The target was a DUF1364 domain-containing protein from Pseudomonadota.

Target sequence: MTDLRKLARGQPCQLRLPGICNHDNETTVLAHVKAGWCGSSKPPDICGIWMCSNCHDVFDGRRYSEYSRTELDAEALRALTQQLVWYVRHGVVRW

Starting nanobody, numbered sequentially along the chain: QVQLVESGGGLVQPGGSLRLSCAASRSVSDLAEYGWYRQAPGKERESVASHSRDRPTYYADSVKGRFTISRDNAKNTVYLQMNSLKPEDTAVYYCTTYDDVEPELSWGQGTQVTVSS

Predicted structure:
Amino acid sequence: MTDLRKLARGQPCQLRLPGICNHDNETTVLAHVKAGWCGSSKPPDICGIWMCSNCHDVFDGRRYSEYSRTELDAEALRALTQQLVWYVRHGVVRW
Amino acid sequence: QVQLVESGGGLVQPGGSLRLSCAASRSVSDLAEYGWYRQAPGKERESVASHSRDRPTYYADSVKGRFTISRDNAKNTVYLQMNSLKPEDTAVYYCTTYDDVEPELSWGQGTQVTVSS
Repeated sequence: MTDLRKLARGQPCQLRLPGICNHDNETTVLAHVKAGWCGSSKPPDICGIWMCSNCHDVFDGRRYSEYSRTELDAEALRALTQQLVWYVRHGVVRW
Repeated sequence: QVQLVESGGGLVQPGGSLRLSCAASRSVSDLAEYGWYRQAPGKERESVASHSRDRPTYYADSVKGRFTISRDNAKNTVYLQMNSLKPEDTAVYYCTTYDDVEPELSWGQGTQVTVSS
């Protein structure tokens, strides 16, 4: 059973916000995408994206940027689909 | 992996222009993202310009209105047109690409741009 949070360690940022992303793989975490999620706990790890610290802070609203919420959600949609395809290609998720 | 070779750097006077080229080993029309970074001595690497299908073309504030990123699909090449060059534009410029298969940016070896009188 693959631990997706541990797998994220050292991986490149998938969000890659222009002007924000630090491209520092050492800061990468599995950042959960909460759009449309209303459960009492975090979304499942499969609903996560590898994000560097800068992108993660901006995406979660801890750091100001000129990106709107709509733009950030569109980037998350792109990144999530790329993340899921990567998991399938590398045998992390069978489909 | 995509192999990237930059060219077109050199020494130019302030106010001058240069056009950087980046030849890619894979079709640039199939790349999800392409762009240019630069690194000046003693400074961290910074994004200069980038383009992807799903967002407006990005330019750093310091280069807006002076630099233009473009591509030529027939020549499999990405360009950075640099006009009204300033001494603070002096740096090594790197071409970058991202495709959906690889999770990390591909980087060229870089080309030196020096702006001085």

Every structure and binding effect described here was predicted by computer rather than measured.

## Round 1: p.Glu33Arg

The first mutation reversed the charge of the binder's Glu33, a CDR1 residue that formed a salt bridge with target Arg16. The predicted outcome for binding was a steep decline. No reliable complex emerged, probably because an attraction had become a repulsion between two arginines.

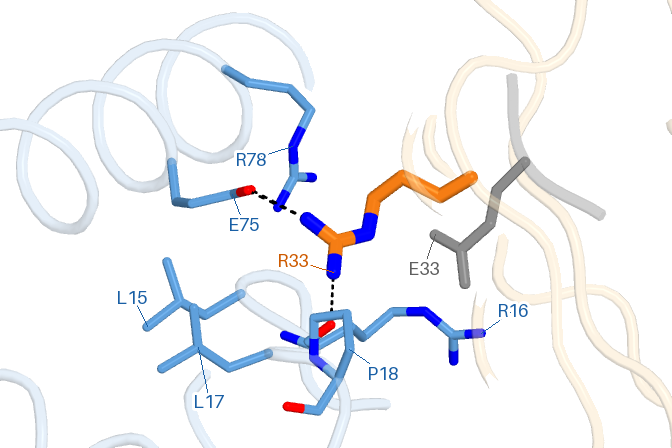
The p.Glu33Arg site near target Arg16, with the old side chain in gray, the new one in orange and target residues in blue. Only one of the repeated predictions is pictured each time, with dashes for its possible hydrogen bonds; the discussion ignores those that don't recur across predictions.

## Round 2: p.Arg55Ile

In CDR2, Arg55 formed a salt bridge with target Glu75, hydrogen-bonded to the Arg16 backbone and lay against Pro18, close to the like-charged Arg78. With isoleucine there, the binder was predicted to bind about as before, and the starting design remained the running best. Ile55 nestled against target Pro18, Tyr67, Glu71 and Glu75, while binder Ser52 gained a hydrogen bond to Glu75. These contacts may have offset the lost salt bridge.

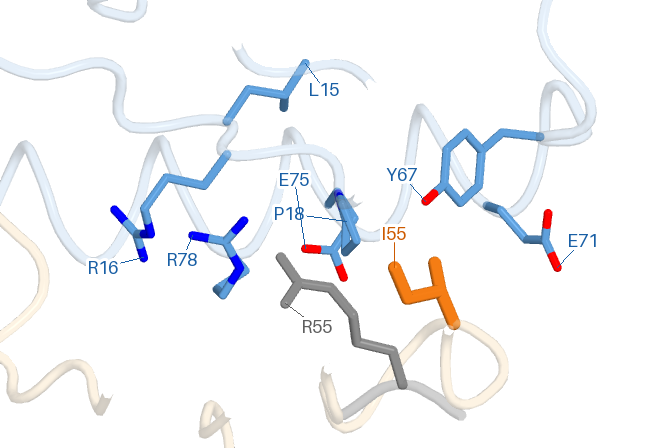
The p.Arg55Ile site among target Pro18, Tyr67, Glu71 and Glu75.

## Round 3: p.Arg55Asn

Asparagine next replaced the same Glu75-pairing arginine. Predicted affinity turned out far lower, and the binder could not be placed with confidence. A short polar side chain plausibly supplied neither arginine's charge nor isoleucine's packing.

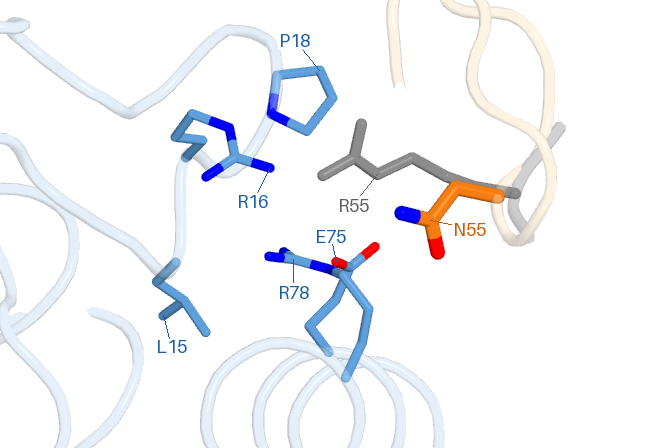
The p.Arg55Asn variant laid onto the earlier pose, near target Pro18 and Glu75.

## Round 4: p.Asp54Tyr

The binder's Asp54, which only grazed target Arg78, became tyrosine. The computed outcome was an improvement, making this the running best. Tyr54 rested against target Arg78 and Gln82 and hydrogen-bonded to Gln82, while binder Glu102 gained a hydrogen bond to target His90. Tyrosine probably suited the spot by combining a broad ring with a polar tip.

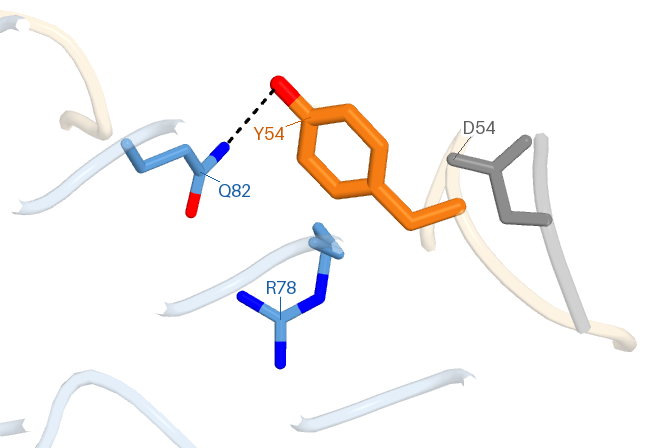
The p.Asp54Tyr site beside target Arg78 and Gln82.

## Round 5: p.Tyr58Thr

Tyr58 in CDR2 covered Pro18 and Gly19 in a target loop. Once threonine took its place, the binder was expected to bind much more loosely. Thr58 hardly reached Pro18. Aromatic rings stack well on proline, and losing that cover likely outweighed the packing gained elsewhere.

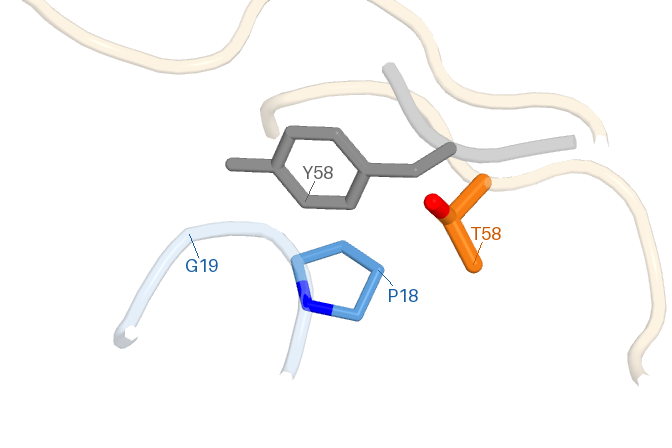
The p.Tyr58Thr site over target Pro18 and Gly19.

## Round 6: p.Tyr54Leu

Leucine replaced the newly adopted Tyr54, which touched target Arg78 and Gln82. Modelled affinity came out lower. Leu54 still leaned on Arg78 but lost Gln82, suggesting that hydrophobic contact with the arginine was only part of tyrosine's value.

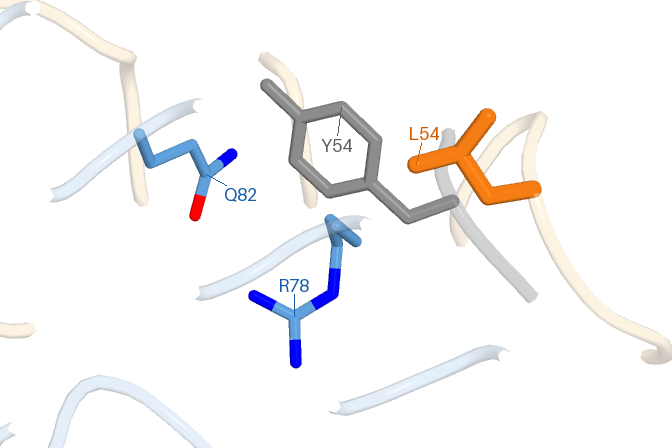
The p.Tyr54Leu site with target Arg78 and Gln82.

## Round 7: p.Ser50Asn

The binder's Ser50, at the fringe of target Pro18, became asparagine. The prediction showed essentially no change in binding, and the mutation was not kept. Asn50 also merely brushed Pro18, so neither residue seemed to contribute much.

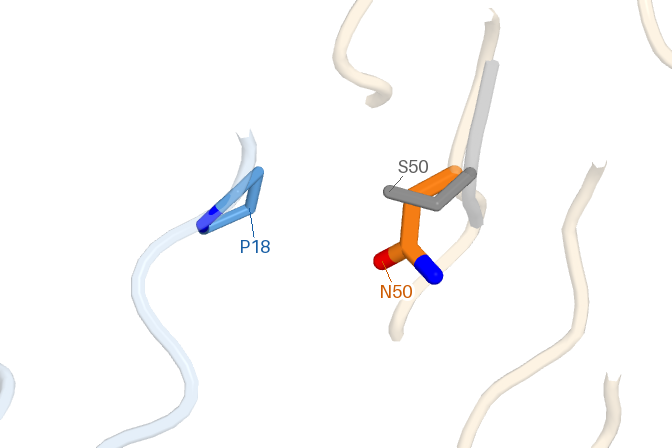
The p.Ser50Asn site near target Pro18.

## Round 8: p.Tyr54Thr

Tyr54, the binder's link to target Arg78 and Gln82, was changed to threonine. This variant was predicted to bind more loosely. Like leucine, Thr54 kept only Arg78, its hydroxyl presumably too close to the backbone to reach Gln82. Hydrogen bonds from binder Tyr98 to target Arg16 and from binder Asp100 to Gln82 also disappeared.

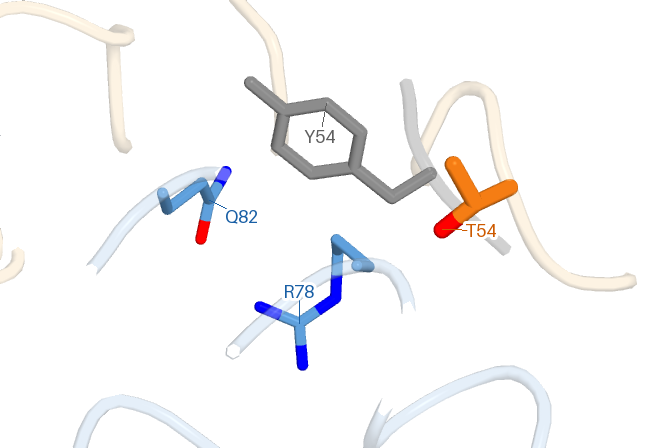
The p.Tyr54Thr site facing target Arg78 and Gln82.

## Round 9: p.Tyr98Gln

In CDR3, Tyr98 both lay against target Arg16 and hydrogen-bonded to it. Computed affinity following the switch to glutamine was lower. Gln98 kept a hydrogen bond but not the packing, which suggested that the ring's contact with arginine mattered.

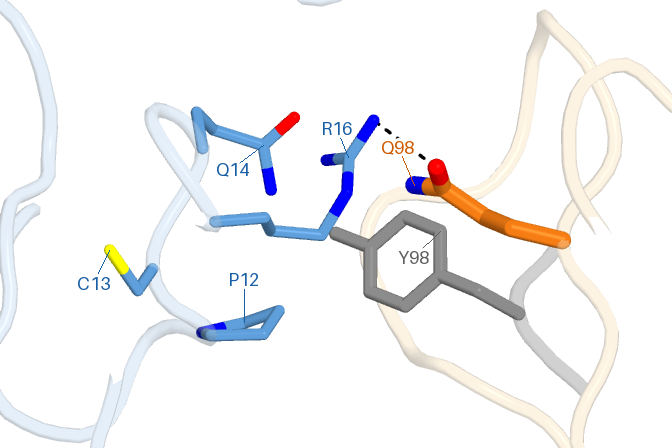
The p.Tyr98Gln site near target Pro12, Gln14 and Arg16.

## Round 10: p.Leu105Val

Leu105, a CDR3 residue resting on target His23, was shortened to valine. The predicted outcome was better binding, and Val105 joined Tyr54 in the running best.

Valine still touched His23. Elsewhere, binder Tyr37 moved its hydrogen bond from His23 to the target's Cys21 backbone, and the binder's Val101 backbone bonded to target Arg89, while some contact with target Gln82 was lost. The smaller residue may have let the binder settle differently, but its own contacts did not explain the gain.

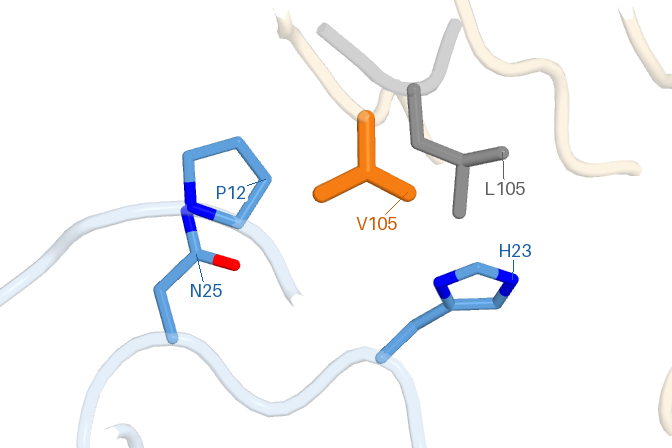
The p.Leu105Val site with target Pro12, His23 and Asn25.

## Round 11: p.Pro103Lys

Pro103 in CDR3 sat against target Pro12 and Trp86. Once it became lysine, the binder was modelled as binding more loosely. Yet Lys103 reached target Gln14, Trp50 and Trp86 and hydrogen-bonded to Gln14. Partly burying a charge may have cost more than those contacts returned, and binder Tyr98 also lost its hydrogen bond to target Arg16.

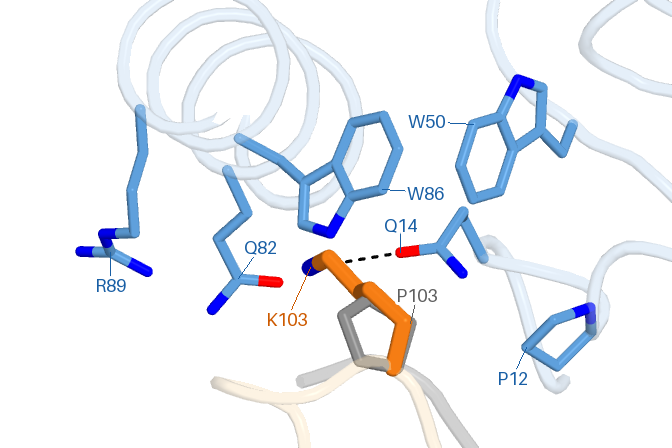
The p.Pro103Lys site among target Pro12, Gln14, Trp50 and Trp86.

## Round 12: p.Tyr54Trp

Tryptophan replaced binder Tyr54, which still lay on target Arg78 and bonded to Gln82. Predicted affinity turned out far lower. Trp54 retained only Arg78, and the recently gained bonds to the target's Cys21 backbone and Arg89 vanished. The larger ring may have disturbed how this particular design sat.

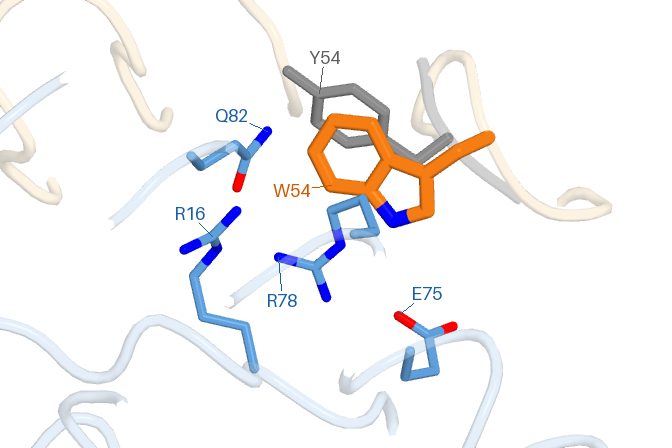
The p.Tyr54Trp site near target Arg78 and Gln82.

## Round 13: p.Glu33Pro

The binder's Glu33, now packed against target Arg16 as well as salt-bridged to it, became proline. The computed outcome was a large decline, with no dependable binding arrangement. Proline may have distorted the backbone, but both replacements at this position removed the negative charge, pointing to the salt bridge as the shared loss.

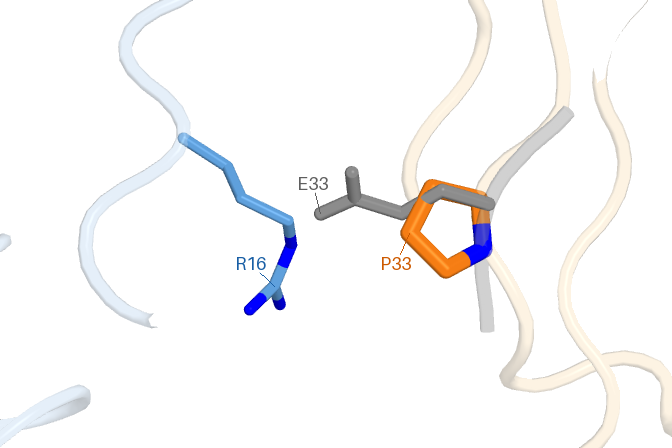
The p.Glu33Pro variant laid onto the earlier pose beside target Arg16.

## Round 14: p.Pro103Leu

Binder Pro103, still against target Pro12 and Trp86, was changed to leucine. With this mutation, the binder was predicted to bind more tightly and became the running best.

Leu103 fitted against target Gln14, Trp50, Gln82, Gln83 and Trp86, probably filling the space by the tryptophans without lysine's charge penalty. Its backbone also hydrogen-bonded to Gln14, and that of neighboring Glu102 to Trp86. Removing proline frees a backbone NH and relaxes the loop, which may have helped, although that had not been enough with lysine.

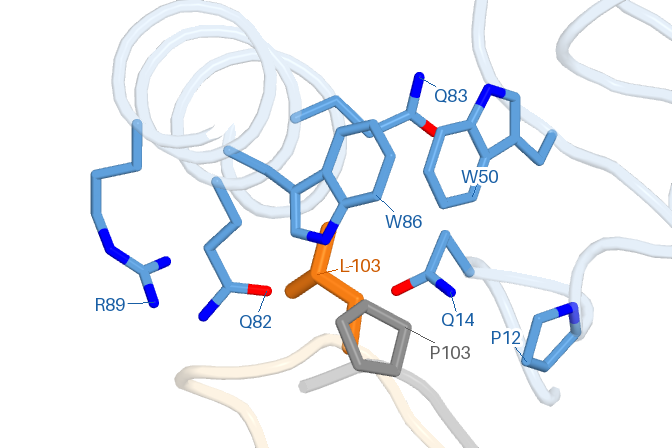
The p.Pro103Leu site among target Gln14, Trp50, Gln82, Gln83 and Trp86.

## Round 15: p.Val101Glu

The binder's Val101 held target Arg89 through a backbone hydrogen bond. Expected affinity following the change to glutamate was about the same, so valine stayed. Glu101 made the same bond and no salt bridge, suggesting that the side chain mattered little despite the nearby opposite charge.

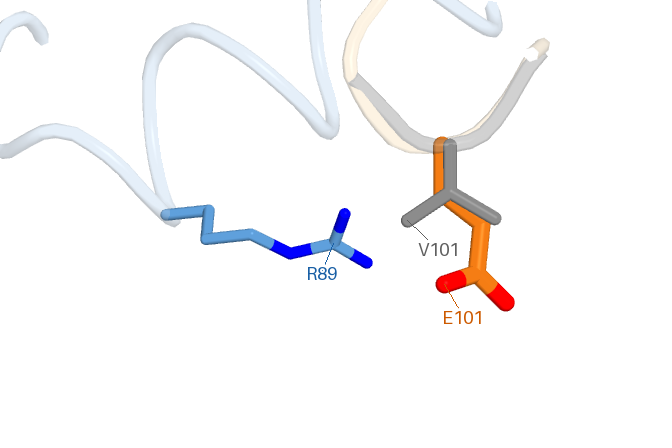
The p.Val101Glu site beside target Arg89.

## Round 16: p.Tyr54Trp

Tryptophan again replaced Tyr54 at target Arg78 and Gln82, now in a binder carrying Leu103. The predicted outcome was no real change, and tyrosine was retained. Trp54 lost the hydrogen bond but this time lay against both residues, with contacts elsewhere intact. Only position 103 differed from round 12, so firmer anchoring by leucine may have made the larger ring tolerable.

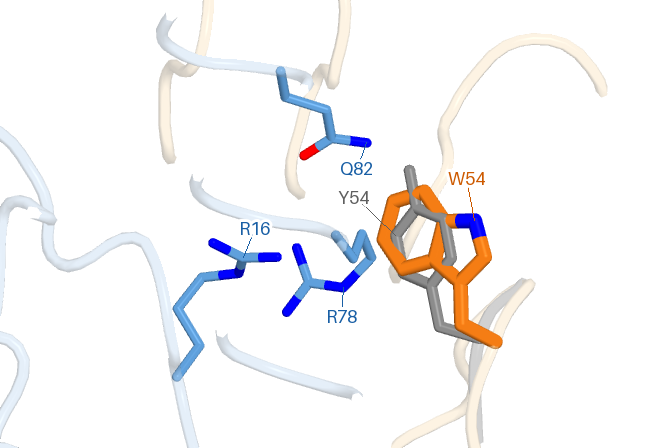
The p.Tyr54Trp site with target Arg16, Arg78 and Gln82.

## Round 17: p.Arg55Asn

Binder Arg55 now bonded to the backbones of target Leu15 and Arg16, alongside its Pro18 contact and Glu75 salt bridge. Once asparagine replaced it, the binder was predicted to bind more loosely. Asn55 managed only a hydrogen bond to Glu75, probably for lack of reach and charge. The decline was milder than in round 3, perhaps because the rest of the interface offered more support.

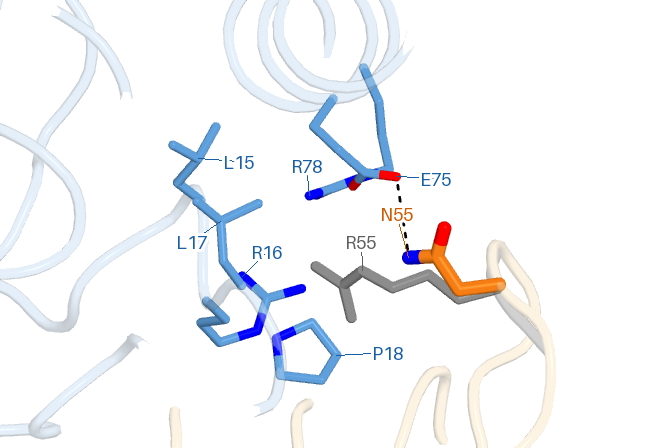
The p.Arg55Asn site near target Leu15, Arg16, Pro18 and Glu75.

## The final design

The overall best design came from round 14 and carried p.Asp54Tyr, p.Pro103Leu and p.Leu105Val. It was predicted to bind far better than the start, with a confidently modelled interface.

Final sequence: QVQLVESGGGLVQPGGSLRLSCAASRSVSDLAEYGWYRQAPGKERESVASHSRYRPTYYADSVKGRFTISRDNAKNTVYLQMNSLKPEDTAVYYCTTYDDVELEVSWGQGTQVTVSS

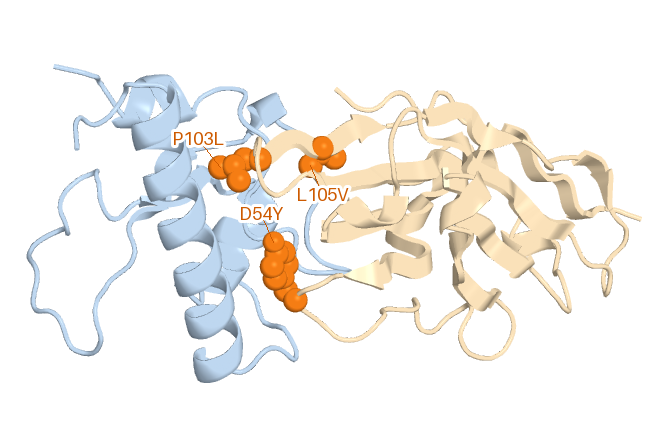
The final complex, with the target in pale blue, the binder in pale orange and the mutated side chains as orange spheres.

## What this target wants

The predictions favored a binder that met target Arg16 with a glutamate at position 33 and a tyrosine at 98, and covered target Pro18 with an aromatic ring at 58. Along the target's helix, tyrosine at binder position 54 served both Arg78 and Gln82. Position 55 needed either arginine's reach and charge toward target Glu75 or, at least in the starting design, isoleucine's packing.

In CDR3, the predictions preferred a hydrophobic leucine at 103 against target Trp50 and Trp86, and the smaller valine at 105, which ended up against target Pro12. Binder positions 50 and 101 were indifferent to the one replacement each received.

The changes to avoid, by these predictions, were removing the acid at 33, trading the rings at 54, 58 or 98 for smaller side chains, and placing asparagine at 55 or lysine at 103. Tryptophan at 54 was tolerated only alongside Leu103, and even there offered no advantage.